# Shaping a minibinder against a DUF1844 protein

The target is a DUF1844 domain-containing protein, named for a domain of unknown function. The site of interest spans helices and neighbouring loops, and mixes hydrophobic and charged side chains.

Target sequence: MKPNDDAAMSGEPEQTPERPTPAFGTLLPMRDLAFSMLSLLIETAAGNLHSEAPPRDAAPDLREARCAIDAANALLASVKPILENEATLAIEGMLTQLQIEYVRSLSKTR

The starting minibinder, 81 residues in three helices: MSKYARAAQRMAKLHELEGPEEETIEQFIELKAILHPEKVAKMRAKGLSEESIEDANEYYETYKKGLEEVIEKKQAKKAAQ

Predicted starting complex, target first:
Amino acid sequence: MKPNDDAAMSGEPEQTPERPTPAFGTLLPMRDLAFSMLSLLIETAAGNLHSEAPPRDAAPDLREARCAIDAANALLASVKPILENEATLAIEGMLTQLQIEYVRSLSKTR
Amino acid sequence: MSKYARAAQRMAKLHELEGPEEETIEQFIELKAILHPEKVAKMRAKGLSEESIEDANEYYETYKKGLEEVIEKKQAKKAAQ
Repeated sequence: MKPNDDAAMSGEPEQTPERPTPAFGTLLPMRDLAFSMLSLLIETAAGNLHSEAPPRDAAPDLREARCAIDAANALLASVKPILENEATLAIEGMLTQLQIEYVRSLSKTR
Repeated sequence: MSKYARAAQRMAKLHELEGPEEETIEQFIELKAILHPEKVAKMRAKGLSEESIEDANEYYETYKKGLEEVIEKKQAKKAAQ
């Protein structure tokens, strides 16, 4: 039960979502879900590198960054058939840049 | 524009591509609104500087505004049809 969702949307005038779903963790089309997950993984990777992402709750963690990049690449490979080519290329470019930054960060710490 | 604002705008613009519907982007905004205070609380508990917290807030607010602009663009595109 999600009482905070009810409180946040207590004035819901009619807009029960199609198949009334919570704000997140709902059943989404895979194109939409994959975009959300890739965005979060990219953000996680960037935040754990010396990139222009916001600082995390601790110093950059290269193991977390590596895991996020690897997970994003695997997810992208799996969902590529349902994404538009332009979206796929943009995400691939961002992941490539993150991989480069990861390798650069290894050189600084090792 | 700060490096955090530029990075947040780039992240928001991913959603402008032919990806998620406006409703999904709205749900993503709500998810980030839940996660961001938790992130700030963890940063404070770890003793991170107020400057770091302000940077995180700037990134969050810029990302949120960028996503709202993407929603407006998608809505305007649909109205033009």

Every structure and binding effect here is computed, and none is measured. Each round makes one mutation in the parent, the best design so far.

## The binder's second and third helices

What does Ser52 to Phe, in helix 3, do to binding?

Prediction: It impairs binding. A small hydroxyl side chain gives way to a large hydrophobic ring. Neither the starting design nor the variant docks reliably, so contacts cannot tell us why.

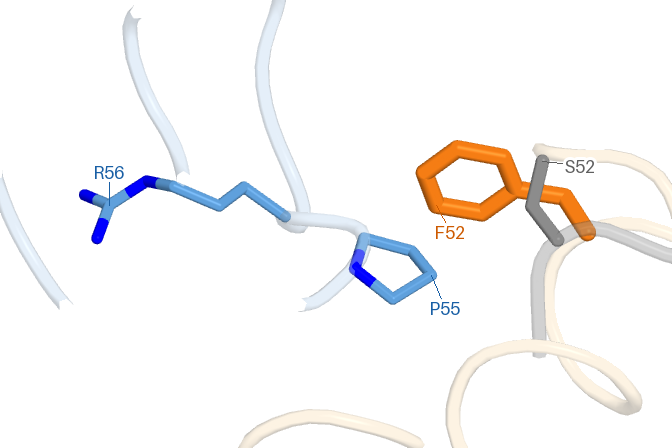
Ser52 to Phe near target Pro55 and Arg56, with the old side chain gray, the new one orange and the target's residues blue. Each close-up shows one of several predicted models, with close polar atoms joined by dashes; the text follows the consensus of the predictions, so the two can differ.

Up, down or flat: where does Lys32 to Asp, in helix 2, send binding?

Prediction: Down. The mutation shortens the side chain and reverses its charge, but there is still no dependable pose to interpret.

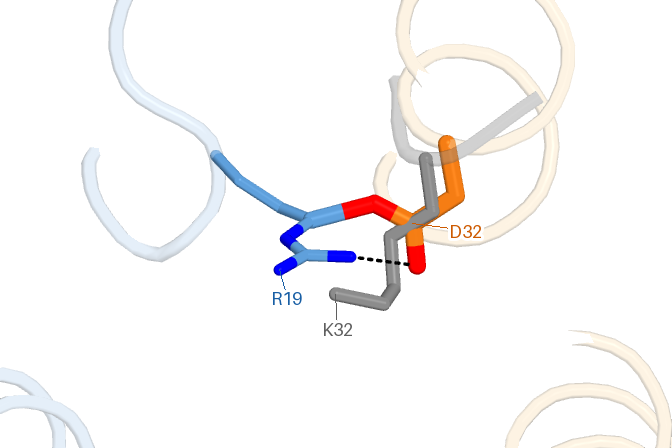
Lys32 to Asp near target Arg19, with the old binder laid onto the new pose.

What is your call on Tyr63 to Phe, in helix 3: keep, cut or indifferent?

Prediction: Cut; modelled binding worsens. Only a hydroxyl is removed, and with the docking unresolved we cannot assign it a partner.

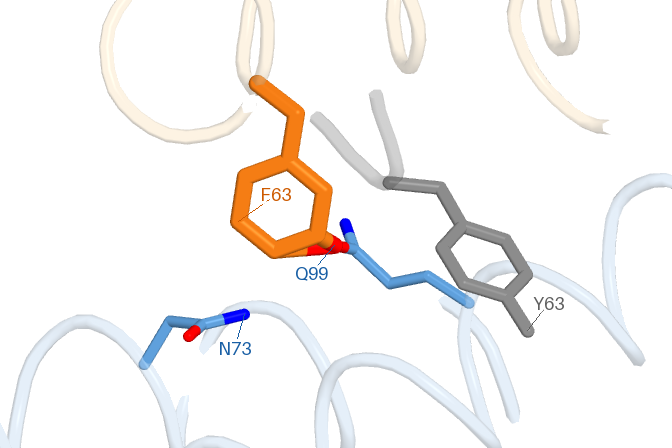
Tyr63 to Phe near target Asn73 and Gln99, with the old binder laid onto the new pose.

Would you keep or drop Tyr59 to Leu, one helical turn earlier?

Prediction: Drop it; binding is expected to suffer. Leucine offers neither the ring nor the hydroxyl, and the binder's placement remains too uncertain to explain the loss.

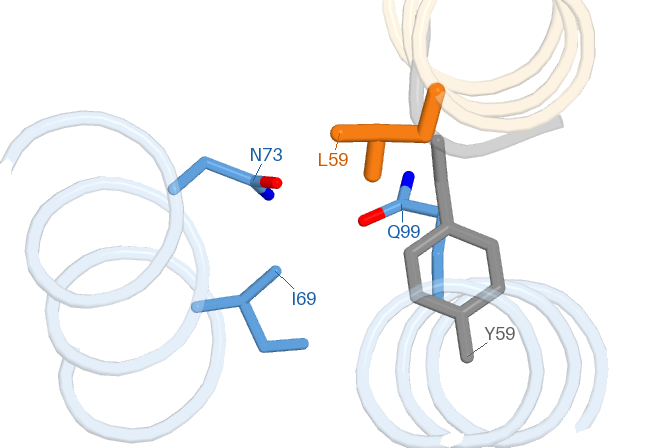
Tyr59 to Leu near target Ile69, Asn73 and Gln99, with the old binder laid onto the new pose.

## Helix 1 and the far end of helix 2

Imagine a binder that differs from the parent only by His15 to Trp, in helix 1. How does its affinity compare?

Prediction: Far higher, and this becomes the parent. A well-defined pose appears, with Trp15 resting against target Phe35 and Ser36. The broad indole ring plausibly supplies a hydrophobic anchor that the smaller, more polar histidine cannot.

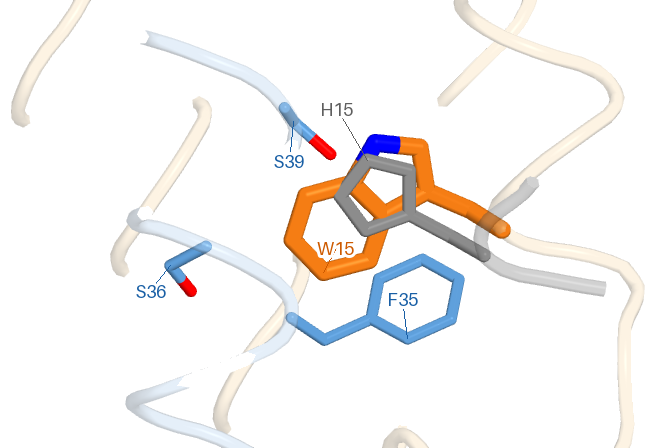
His15 to Trp beside target Phe35, Ser36 and Ser39.

What is Met43 to Val, in helix 2, likely to do to binding?

Prediction: Likely diminish it greatly. Met43 lies against target Asp57, and with valine the binder no longer docks convincingly. A short, beta-branched residue may both lack the reach and weaken the helix.

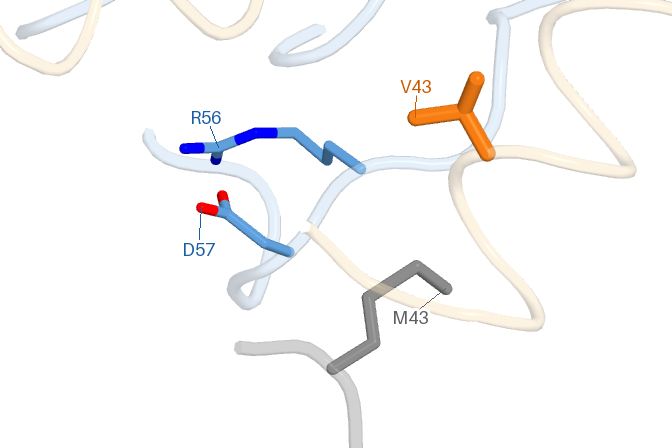
Met43 to Val near target Arg56 and Asp57, with the variant laid onto the parent's pose.

## Around the turn after helix 1

What does the loop mutation Gly19 to Asn do to binding?

Prediction: It greatly enhances binding, and Asn19 joins Trp15 in the parent. Glycine grazes target Arg31 and Asp32, and asparagine only brushes Arg31, so look at the neighbours. Binder Glu18 gains packing and a backbone hydrogen bond with target Arg31, and binder Leu14 reaches target Ala90, although binder Pro20 leaves target Phe35. Replacing flexible glycine may settle the turn into a more useful shape.

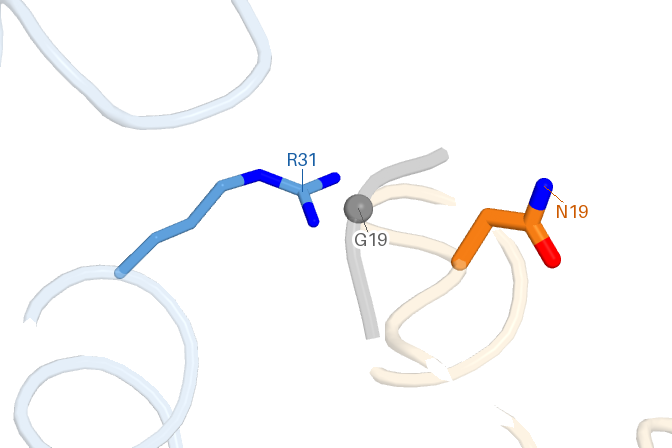
Gly19 to Asn beside target Arg31.

Does binding go up, down or stay flat with Pro20 to Trp, next along the loop?

Prediction: Sharply down. Proline only skims target Arg31 and Asp32, yet with tryptophan the pose becomes uncertain. The turn may need proline's rigidity, or lack room for a bulky ring.

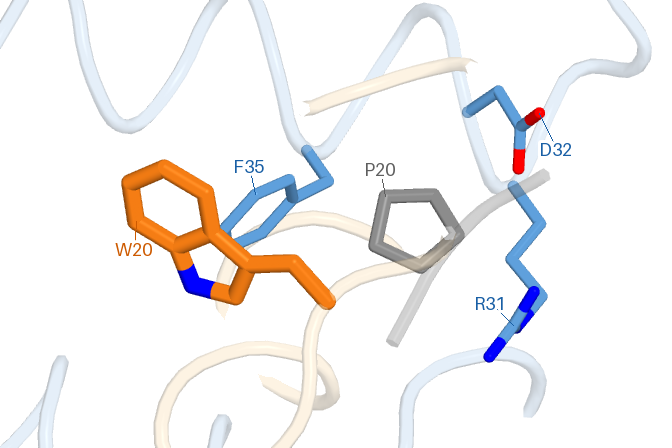
Pro20 to Trp near target Arg31, Asp32 and Phe35, with the variant laid onto the parent's pose.

Keep, cut or indifferent: what about Pro20 to His?

Prediction: Cut; computed binding is far worse. Histidine touches more than proline does, packing against target Arg31, Asp32 and Phe35 and hydrogen bonding to Asp32. But binder Glu18 loses its backbone bond to Arg31 and comes close to the like charge of target Glu84. Both replacements suggest that the turn's shape matters more than extra contacts.

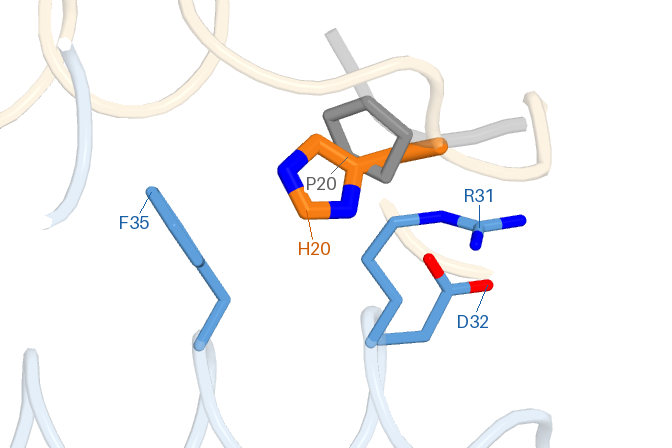
Pro20 to His beside target Arg31, Asp32 and Phe35.

Would you keep or drop Glu18 to Gln, at the end of helix 1?

Prediction: Keep it; modelled binding improves, and the parent now carries Gln18 too. Glutamine gives up the salt bridge and packing with target Arg31. It retains its backbone bond to Arg31, its bond to the backbone of target Glu84, and packing against Phe35, Leu83 and Glu84, while adding Ala87. Binder Pro20 also settles against target Asp32 and Phe35. A neutral amide probably suits this partly hydrophobic, partly acidic spot better than a carboxylate.

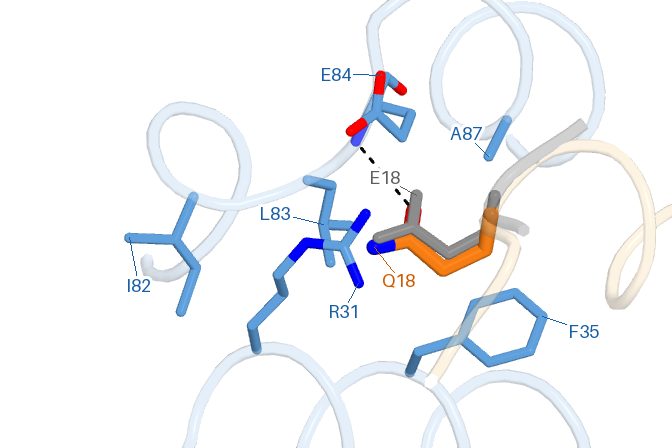
Glu18 to Gln among target Arg31, Phe35, Ile82, Leu83, Glu84 and Ala87.

## Along the faces of helices 2 and 3

Picture the parent with just Phe28 to Leu, in helix 2. How does its affinity compare?

Prediction: Lower than the parent's. Phenylalanine sits against target Leu40, whereas leucine meets target Phe24 instead. Among other shifts, binder Leu14 loses target Ile91 and binder Gln18 loses target Ala87. The larger ring may help keep helix 1 seated.

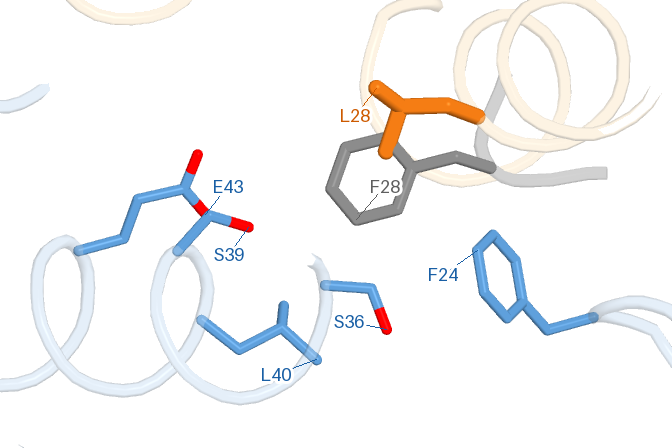
Phe28 to Leu among target Phe24, Ser36, Ser39, Leu40 and Glu43.

What is Tyr63 to Leu, in helix 3, likely to do?

Prediction: Likely nothing much, so the parent stands. Tyrosine leans on target Glu43, which leucine hardly reaches. Binder Trp15 gains a hydrogen bond to target Ser39, while binder Leu14 trades target Ala90 and Met94 for Ala87. The gains and losses may cancel.

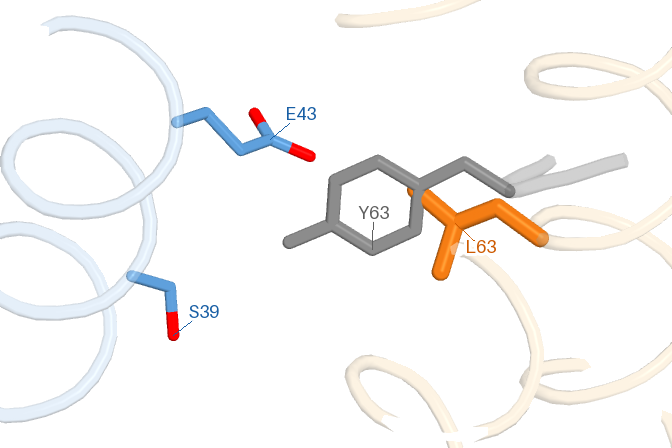
Tyr63 to Leu beside target Ser39 and Glu43.

How does Glu51 to Gln, early in helix 3, affect binding?

Prediction: It leaves binding about unchanged, and Glu51 stays. The salt bridge to target Arg56 disappears, and glutamine finds no lasting partner. That bridge may be dispensable because binder Asp55 also pairs with Arg56.

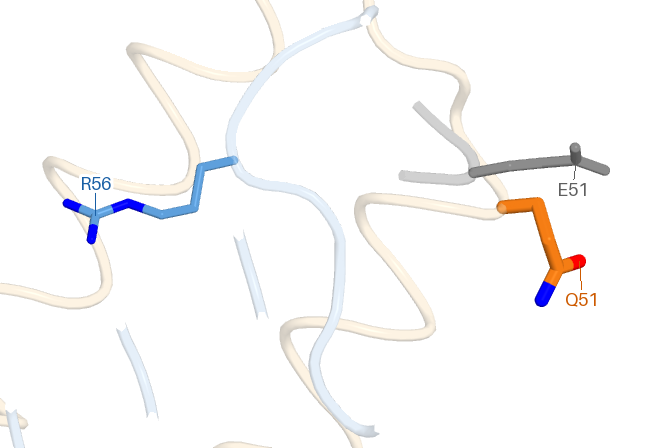
Glu51 to Gln beside target Arg56.

Up, down or flat for Glu30 to Ser, in helix 2?

Prediction: Down. Glutamate only brushes target Thr21 and Pro22, and serine holds no contact. The pose shifts, making new contacts but separating binder Met11 from target Ile42 and binder Leu14 from target Phe35. Serine's weaker preference for helices could be behind the rearrangement.

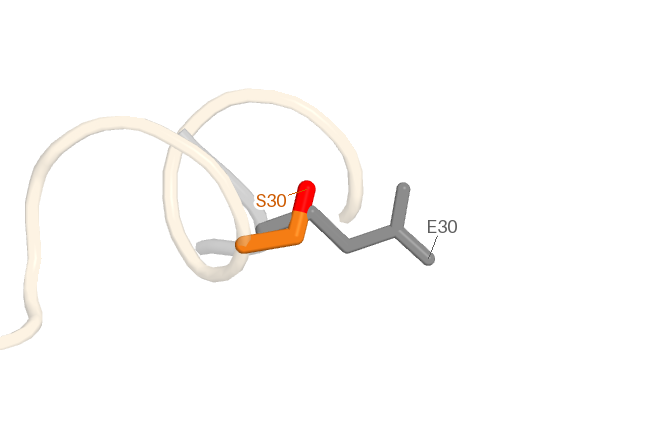
Glu30 to Ser, with the old binder laid onto the new pose and no target residue close enough to draw.

Your call on Glu23 to Leu, near the start of helix 2: keep, cut or indifferent?

Prediction: Cut; expected binding falls steeply. Neither side chain steadily touches the target, but binder Gln18 loses its bond to the backbone of target Glu84 and its packing against Glu84 and Ala87. The harm appears indirect, perhaps passed through the nearby turn.

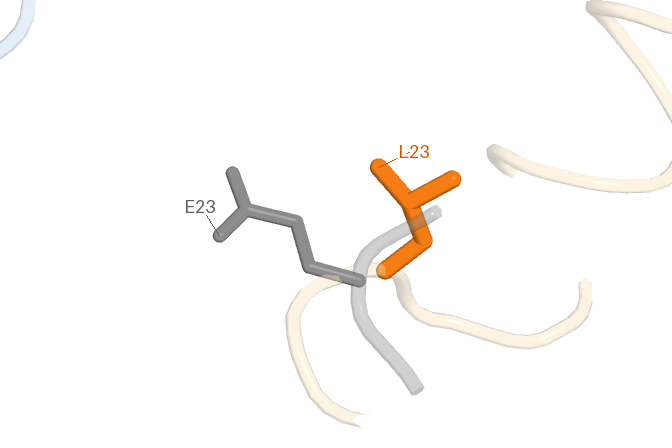
Glu23 to Leu, with the old binder laid onto the new pose and no target residue close enough to draw.

## The connecting loops

Would you keep or drop Asn19 to Ile, in the first loop?

Prediction: Either way; binding hardly shifts, and the parent retains Asn19. Light contact with target Arg31 becomes a hydrogen bond from the binder's backbone, while binder Pro20 loses target Asp32. That such different side chains fare alike suggests that replacing glycine is what counts.

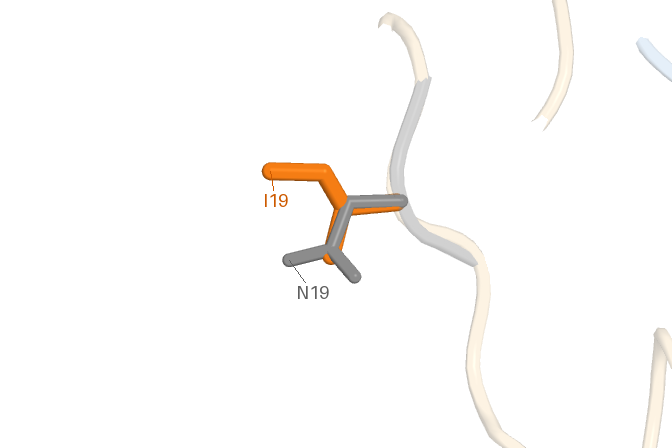
Asn19 to Ile, with no target residue close enough to draw.

Suppose the only mutation is Leu48 to Phe, in the second loop. How does affinity compare with the parent's?

Prediction: Roughly unchanged, so Leu48 stays. Leucine covers target Pro55, Asp57 and Ala58, while phenylalanine covers Arg56 and Asp57. Binder Lys39 gains a bond to the backbone of Pro55, and binder Tyr4 trades target Glu52 and Pro54 for Pro55. This target loop seems to accommodate either hydrophobic shape.

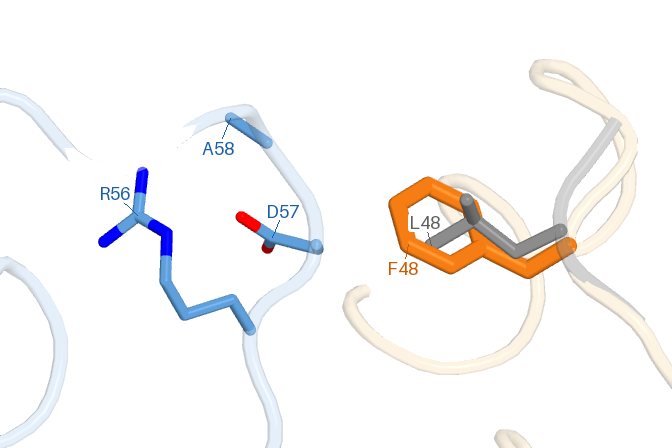
Leu48 to Phe near target Arg56, Asp57 and Ala58, with the old binder laid onto the new pose.

## The whole interface

The best design combines His15 to Trp, Gly19 to Asn and Glu18 to Gln. It has a confidently modelled interface and is predicted to bind far better than the start.

Final sequence: MSKYARAAQRMAKLWELQNPEEETIEQFIELKAILHPEKVAKMRAKGLSEESIEDANEYYETYKKGLEEVIEKKQAKKAAQ

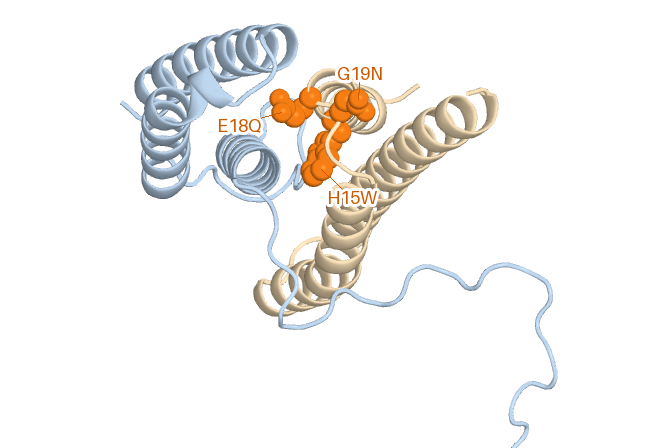
The final complex, with the target pale blue, the binder pale orange and the mutated side chains Trp15, Gln18 and Asn19 as orange spheres.

So what does this target want? The predictions favor a hydrophobic centre around target Phe35, met by a large aromatic at binder position 15 and flanked by binder Leu14. They favor a neutral amide at 18 to bond with the backbone of target Glu84, something less flexible than glycine at 19, proline at 20, and phenylalanine at 28 against target Leu40.

Farther out in the model, binder Lys32, Tyr59 and Tyr63 meet target Glu43, while binder Ser49, Ser52 and Asp55 make polar contacts with the target loop at Arg56 and Asp57. Binder positions 48 and 51 show some latitude.

The predictions argue against an acid at 18, bulky rings at 20 and valine in place of Met43. They also favor retaining binder Glu23 and Glu30, because residues with little or no target contact may still position the ones that carry the interface.